The target was electron transfer flavoprotein regulatory factor 1 from Sipha flava.

Target sequence: MGAGRRDVIALYKTLLHMGRDYPQGYDFFRSRLKKAFQRNSDISDPEQIQSLVKRGEFVVKEIEALYMLKKYRTLKNRYSTEENPSKS

Starting minibinder sequence: MDEEEIFEKLKKAHEKRLKKLLEIIESSSSKESSGVDYILLQLVKLLLDIVKDLFDPEDKEEFFELDKKIFKALKKKIQ

Backbone model:
Amino acid sequence: MGAGRRDVIALYKTLLHMGRDYPQGYDFFRSRLKKAFQRNSDISDPEQIQSLVKRGEFVVKEIEALYMLKKYRTLKNRYSTEENPSKS
Amino acid sequence: MDEEEIFEKLKKAHEKRLKKLLEIIESSSSKESSGVDYILLQLVKLLLDIVKDLFDPEDKEEFFELDKKIFKALKKKIQ
């Protein structure tokens, strides 16, 4: 019974952690996330919990991919804008 | 592999996962649709906000057309 709730809390905490890298601010990210999960914090049906966790984990992977895309885009921009750095 | 090739591979992987996300959302409409779908919509909206804030308009126009499709499909499910 409690195992499903534990999985939802773990998902929520994972998403919160990813918000720390959000460029517009952790407070904004956290506020949106908190409202989403608080509004439906009464979910107790095991099928609903499993569905939420599965789909939420998919979103986590997407957020990771977006951070990787940004990281790589930033590296590309750095090389493209360098005129001839006096690196030595 | 150069930076352009790596970026393109990451973009294609992103599109692949968005297609899977869309399939998952559309297949879930026959079940408990109010609470779980609401949370999922908010998570996808947050994803789209991340895209909007991480990338310049030029990148968004080129890379994220499927994201608009995802939002539209979610909005229909949650009406």

All structures and binding effects described here were predicted by computation, not measured in a laboratory.

## Round 1: V51K

We began on the binder's second helix, where V51 rested against target L66. With V51K, predicted affinity improved, and this became the current lead. Lysine still touched L66, probably through its hydrocarbon stem, but no new contact explained the gain.

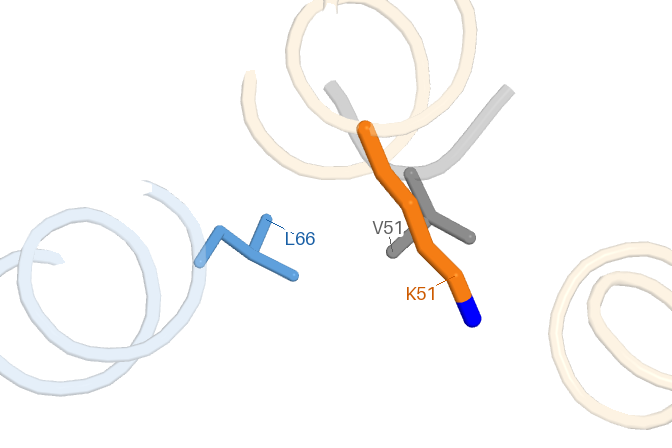
V51K beside target L66, with the old side chain gray, the new one orange and target residues blue. These views use one predicted model apiece and draw its polar contacts as dashes; only those that persist from model to model count as bonds in the text.

## Round 2: V36F+L54Y

Near opposite ends of that helix, V36 touched target I43, Q48 and L52, while L54 met target L66 and Y67 and made a backbone hydrogen bond to K70. Taking on V36F+L54Y meant a large predicted loss of binding. Phenylalanine traded Q48 for target S51, and tyrosine reached target P23 but lost Y67 and the hydrogen bond. Either ring may have been too bulky.

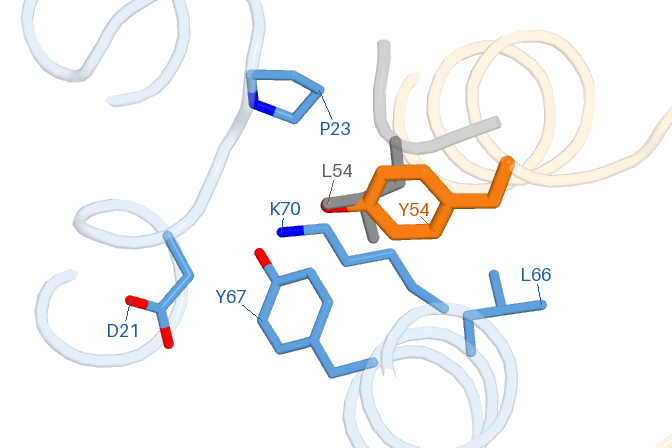
L54Y with target P23, L66, Y67 and K70.

## Round 3: G35P+V36A

At the start of the second helix, G35 only grazed target N40 and I43, next door to V36. When G35P+V36A was applied, predicted binding went up, giving a new lead. Proline settled against N40 and I43, while alanine kept only target Q48. Proline often suits a helix's first turn and may have steadied it, though neither mutation was tested alone.

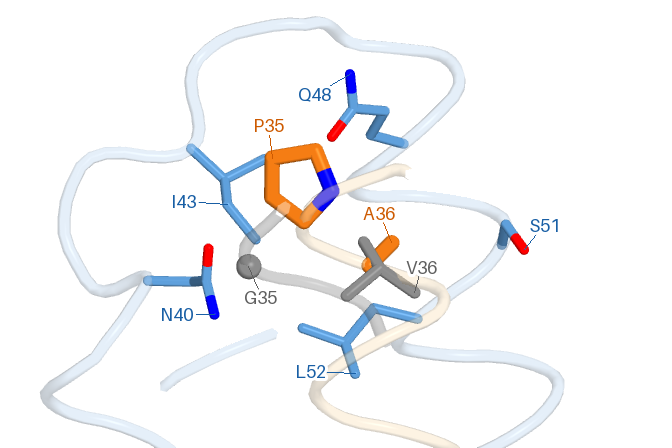
G35P+V36A with target N40, I43, Q48 and L52.

## Round 4: F55N

Late in the second helix, F55 lay against target L69, K70 and R73. With F55N, predicted affinity worsened sharply. Asparagine barely reached R73 and left the others behind. A small polar group probably could not replace a ring covering leucine and the long stems of lysine and arginine.

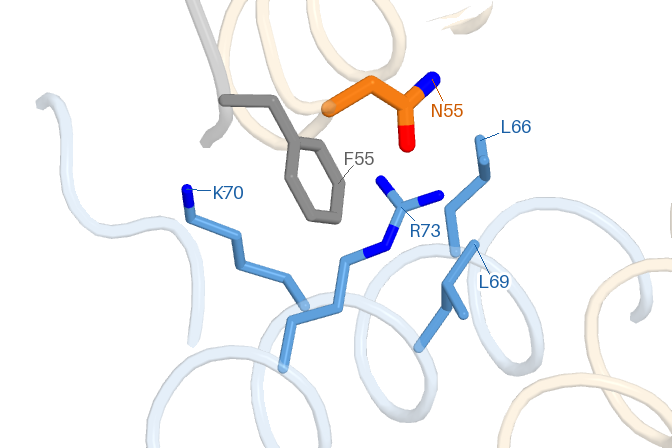
F55N with target L69, K70 and R73.

## Round 5: S34E

In the loop before the second helix, S34 touched target Q48. Adopting S34E brought essentially no predicted change, and the lead stayed. Glutamate only brushed Q48, suggesting that this side-chain contact mattered little.

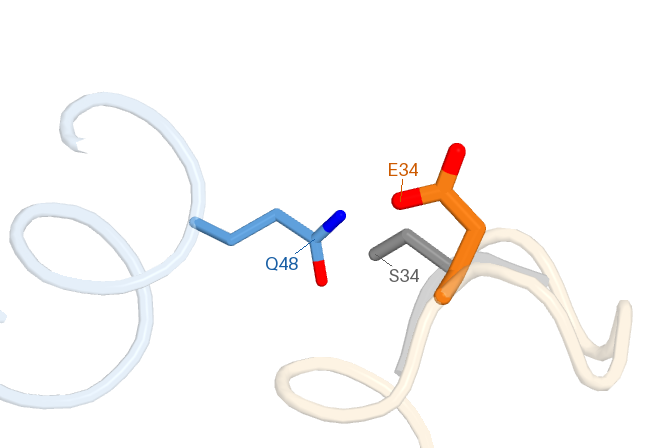
S34E beside target Q48.

## Round 6: L43V+D59Q

Midway along the second helix, L43 nestled against target L15, F37 and V59, while D59, in the following loop, formed a salt bridge with target R73. Under L43V+D59Q, predicted binding went down. The shorter valine lost F37, and neutral glutamine gave up the salt bridge. Either loss could have been responsible.

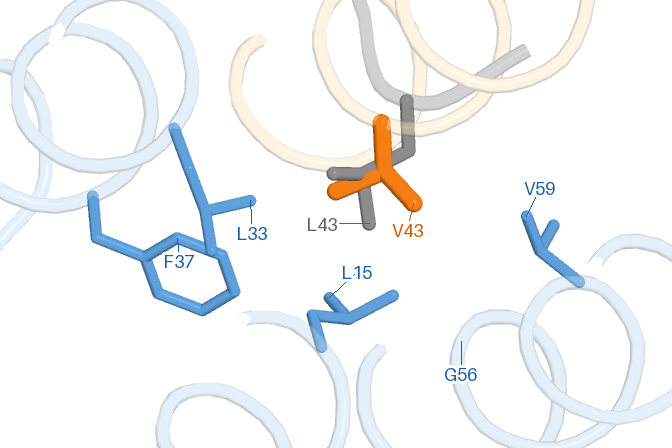
L43V with target L15, F37 and V59.

## Round 7: L10I+L43Y

On the first helix, L10 touched target M68, L69 and Y72, and L43 again started from its hydrophobic pocket. With L10I+L43Y, predicted affinity worsened. Isoleucine kept its partners and added target A65. Tyrosine left target L15 and F37 for L52, R55 and G56, hydrogen bonding to the L52 backbone. Leaving the pocket seemed the likelier cost.

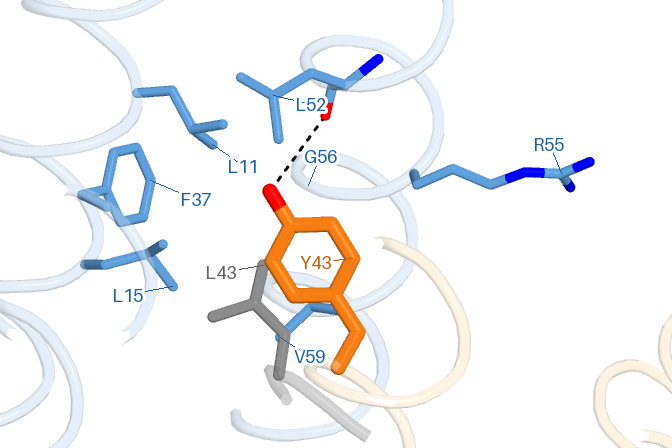
L43Y with target L15, F37, L52, R55, G56 and V59.

## Round 8: E4Q+I6W

Early in the first helix, E4 touched target K76 and I6 touched target Y72. The predicted result of E4Q+I6W was a loss of binding. Glutamine held no stable contact, and tryptophan found nothing beyond Y72. Removing a negative charge near lysine may have hurt, as may the extra bulk.

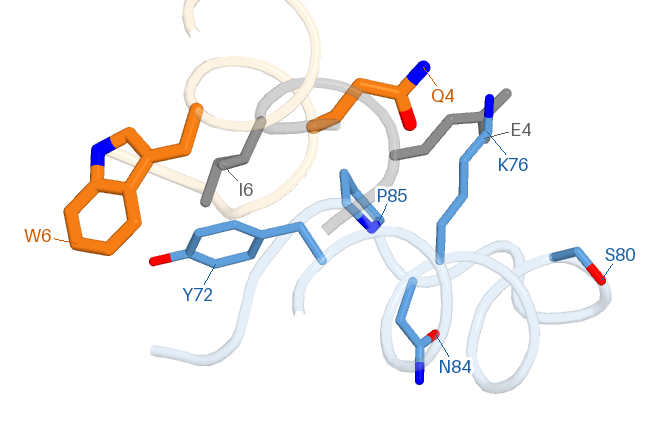
E4Q+I6W with target Y72 and K76.

## Round 9: K51N+F55E

Back on the second helix, K51 leaned on target L66, and F55 covered target L69, K70 and R73. When K51N+F55E was applied, predicted binding fell steeply. Asparagine scarcely reached L66, and glutamate found no lasting partner despite the positive charges nearby. As with F55N, this patch seemed to need nonpolar cover.

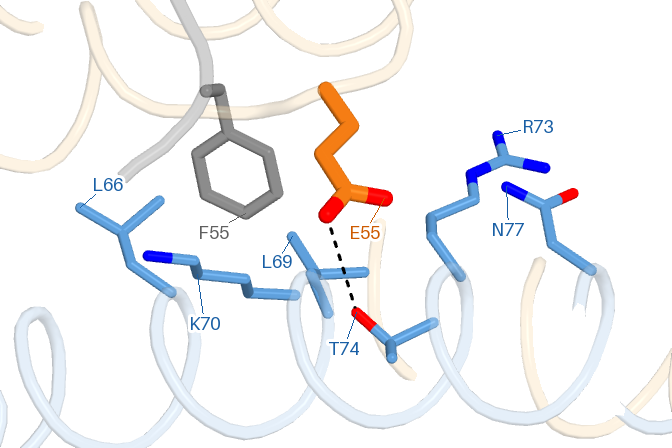
F55E with target L69, K70 and R73.

## Round 10: H14F

H14, on the first helix, hydrogen bonded to target E62 and touched L66 and L69. With H14F, predicted affinity worsened. Phenylalanine contacted all of these plus target A65, but could not make the hydrogen bond. That polar link was apparently worth more than the added packing.

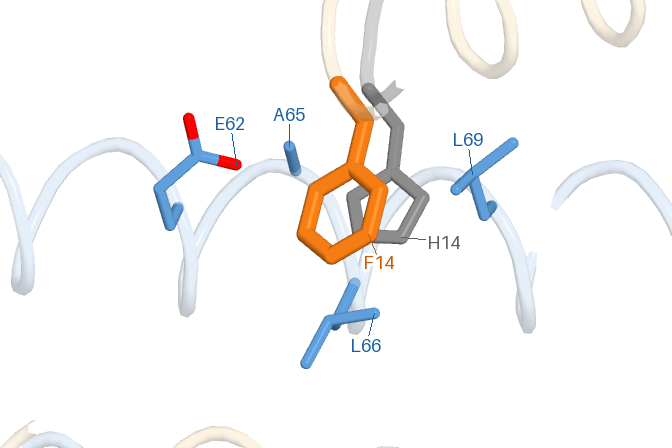
H14F with target E62, A65, L66 and L69.

## Round 11: F7Y+L40F

On the first helix, F7 lay against target L69, Y72, R73 and K76, and on the second, L40 touched target R55. Taking on F7Y+L40F brought a predicted improvement, and this became the current lead. Tyrosine preserved the ring's contacts and added a hydrogen bond to R73, while phenylalanine kept R55 and reached target V59. Either addition, or both, could have helped.

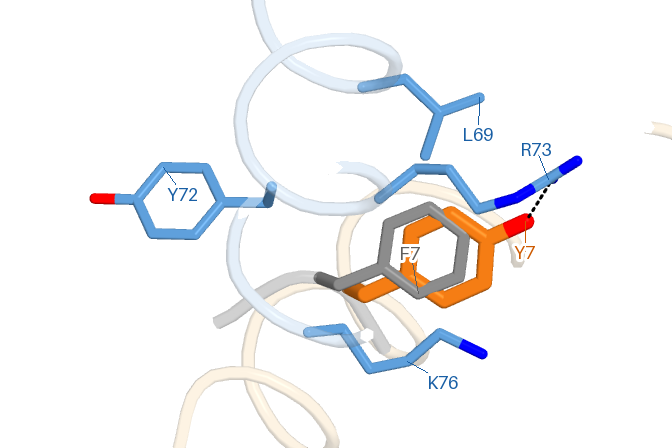
F7Y with target L69, Y72, R73 and K76.

## Round 12: L46V+I50T

A turn apart on the second helix, L46 touched target F29 and R32, and I50 touched target Y22, F29 and I63. Under L46V+I50T, predicted binding dropped heavily. Valine kept its partners, but threonine retained only Y22. A smaller, polar residue probably left this hydrophobic site underfilled.

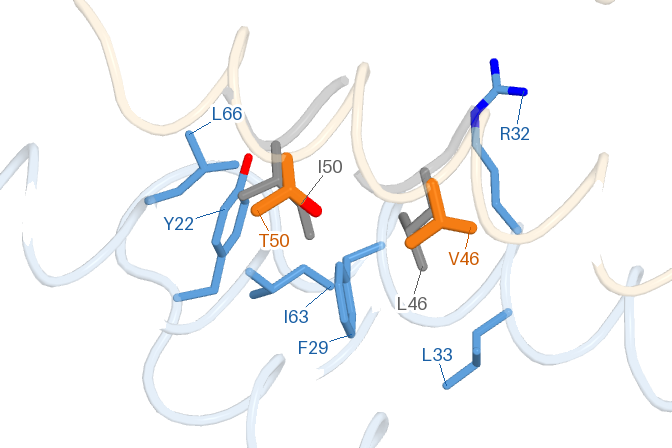
L46V+I50T with target Y22, F29, R32 and I63.

## Round 13: E3Y+L43I

Near the binder's N-terminus, E3 touched target Y72, L75 and Y79, while L43 sat against target L15, F37 and V59. With E3Y+L43I, predicted affinity worsened. Tyrosine added target K76, but isoleucine lost F37, as valine and tyrosine had at position 43. Leucine's shape seemed to matter, although each replacement came with another mutation.

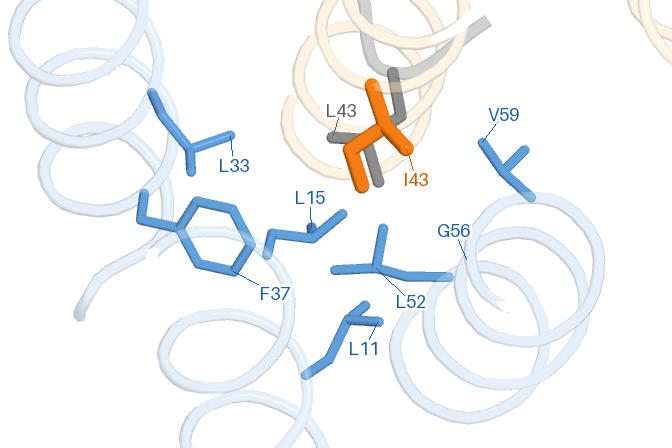
L43I with target L15, F37 and V59.

## Round 14: L47Y+D49E

On the second helix, L47 touched target E62, I63 and L66, and D49 formed a salt bridge with target R32. Adopting L47Y+D49E left predicted binding about level, so the lead was unchanged. Glutamate preserved the bridge. Tyrosine kept its neighbors and hydrogen bonded to E62, but binder H14 lost its own bond there, perhaps an even trade.

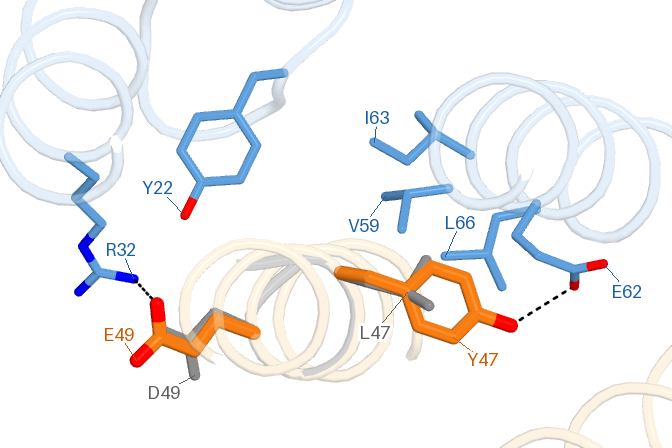
L47Y+D49E with target R32, E62, I63 and L66.

## Round 15: R17M+D37H

R17, on the first helix, lay against target F58 and formed a salt bridge with E62, while D37, on the second, formed one with target R55. When R17M+D37H was applied, predicted binding went down. Methionine still touched F58 and E62, and histidine hydrogen bonded to R55. Both salt bridges were gone, however, which likely accounted for the decline.

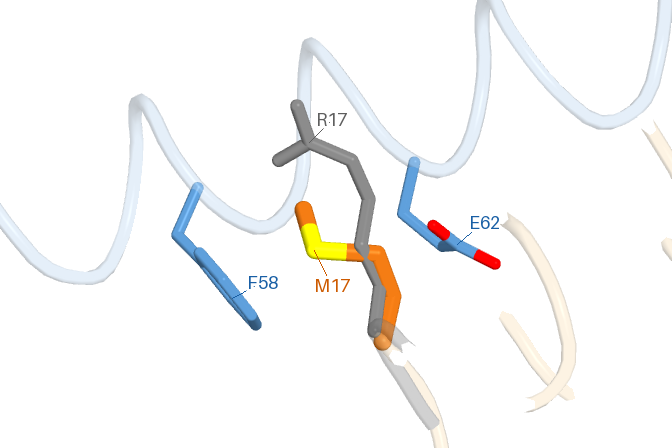
R17M with target F58 and E62.

## Round 16: Y7F+S34P

Y7 hydrogen bonded to target R73 and touched L69, Y72 and K76, while loop residue S34 now only skimmed target Q48. With Y7F+S34P, predicted affinity worsened. Phenylalanine lost the hydrogen bond and K76, and proline remained just as peripheral as serine. This supported a role for the tyrosine hydroxyl, though a stiffer loop might also have contributed.

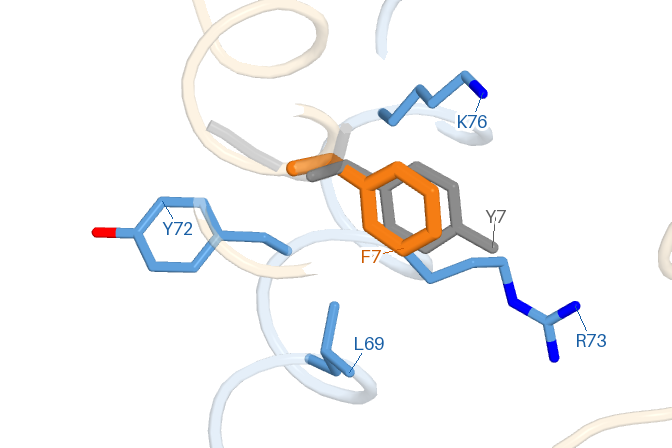
Y7F with target L69, Y72, R73 and K76.

## Round 17: K45R+D53S

On the second helix, K45 sat near the similarly charged target R32, and D53 touched target Y22 and Q24, hydrogen bonding to Y22. The predicted result of K45R+D53S was weaker binding. Arginine left the like charges together, while serine kept both neighbors but lost the hydrogen bond, a plausible cause.

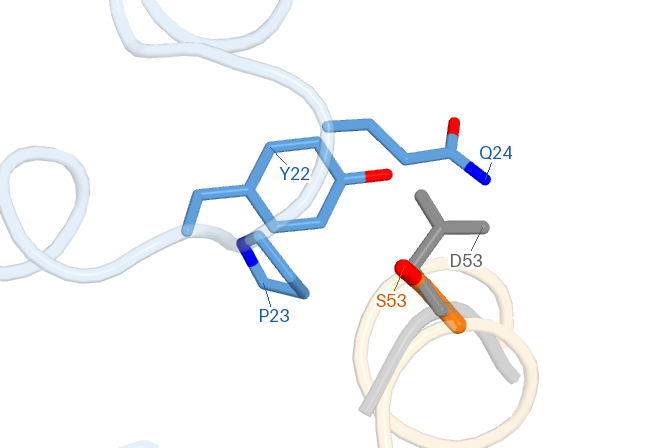
D53S with target Y22 and Q24.

## Round 18: Y38H+L47F

On the same helix, Y38 rested on target R39, and L47 met target E62, I63 and L66. Under Y38H+L47F, predicted binding went down. Histidine left R39 and only grazed target N40. Phenylalanine kept leucine's partners, but binder H14 again lost its bond to E62, this time with no hydroxyl to compensate. Either change could have been costly.

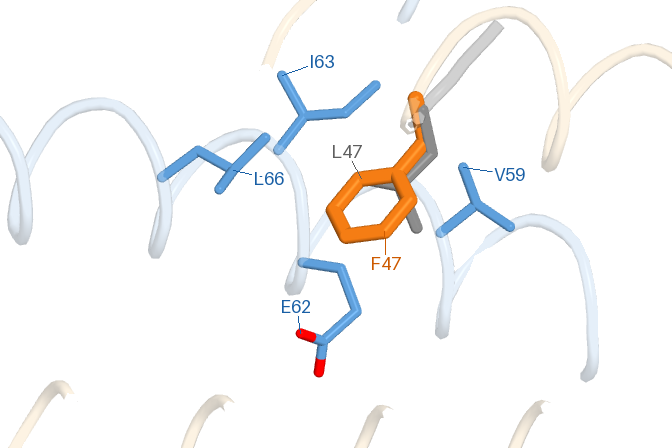
L47F with target E62, I63 and L66.

## Round 19: R17L+I50Y

R17 paired with target E62 and touched F58, while I50 filled the space by target Y22, F29 and I63. With R17L+I50Y, predicted affinity worsened greatly. Leucine kept its neighbors but lost the salt bridge. Tyrosine kept its own and added hydrogen bonds to target Y67 and the M18 backbone. These evidently did not offset the missing charge, possible crowding, or both.

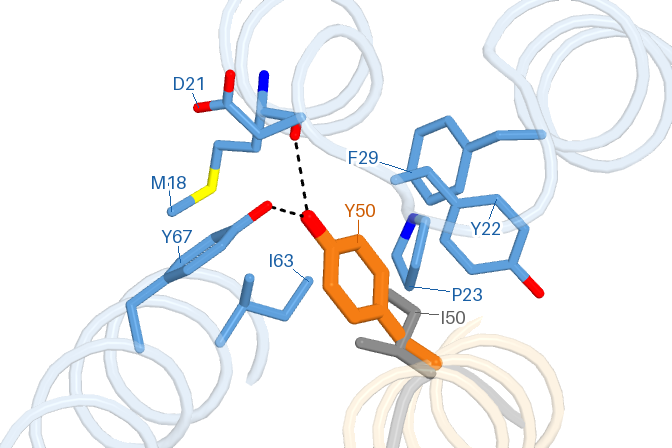
I50Y with target M18, Y22, F29, I63 and Y67.

## What the predictions favored

The best design came from round 11 and carried F7Y+G35P+V36A+L40F+V51K. It was predicted to bind far better than the start, with a confidently modelled interface.

Final sequence: MDEEEIYEKLKKAHEKRLKKLLEIIESSSSKESSPADYIFLQLVKLLLDIKKDLFDPEDKEEFFELDKKIFKALKKKIQ

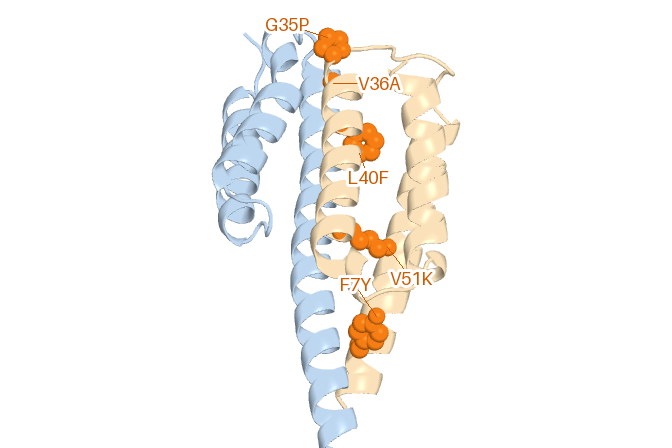
The final complex, with the target pale blue, the binder pale orange and side chains that differ from the start as orange spheres.

The predictions favored a closely fitted hydrophobic core on the binder's second helix: leucine at 43 against target L15, F37 and V59, isoleucine at 50 against target Y22, F29 and I63, and phenylalanine at 55 over target L69 and K70. Position 55 had the most direct evidence, since the others changed only in pairs. The best design also had proline and alanine at 35 and 36, phenylalanine at 40 reaching target V59, and lysine at 51 beside target L66.

Around that core, the predictions favored matched polar partners: binder H14 and R17 for target E62, Y7 and D59 for target R73, D37 for target R55, an acid at 49 for target R32, and D53 for target Y22. Of these, only H14 was tested alone.

The changes to avoid, by these predictions, were polar replacements at 55, resizing or reshaping 43 and 50, and giving up an existing hydrogen bond or salt bridge merely to touch more of the target.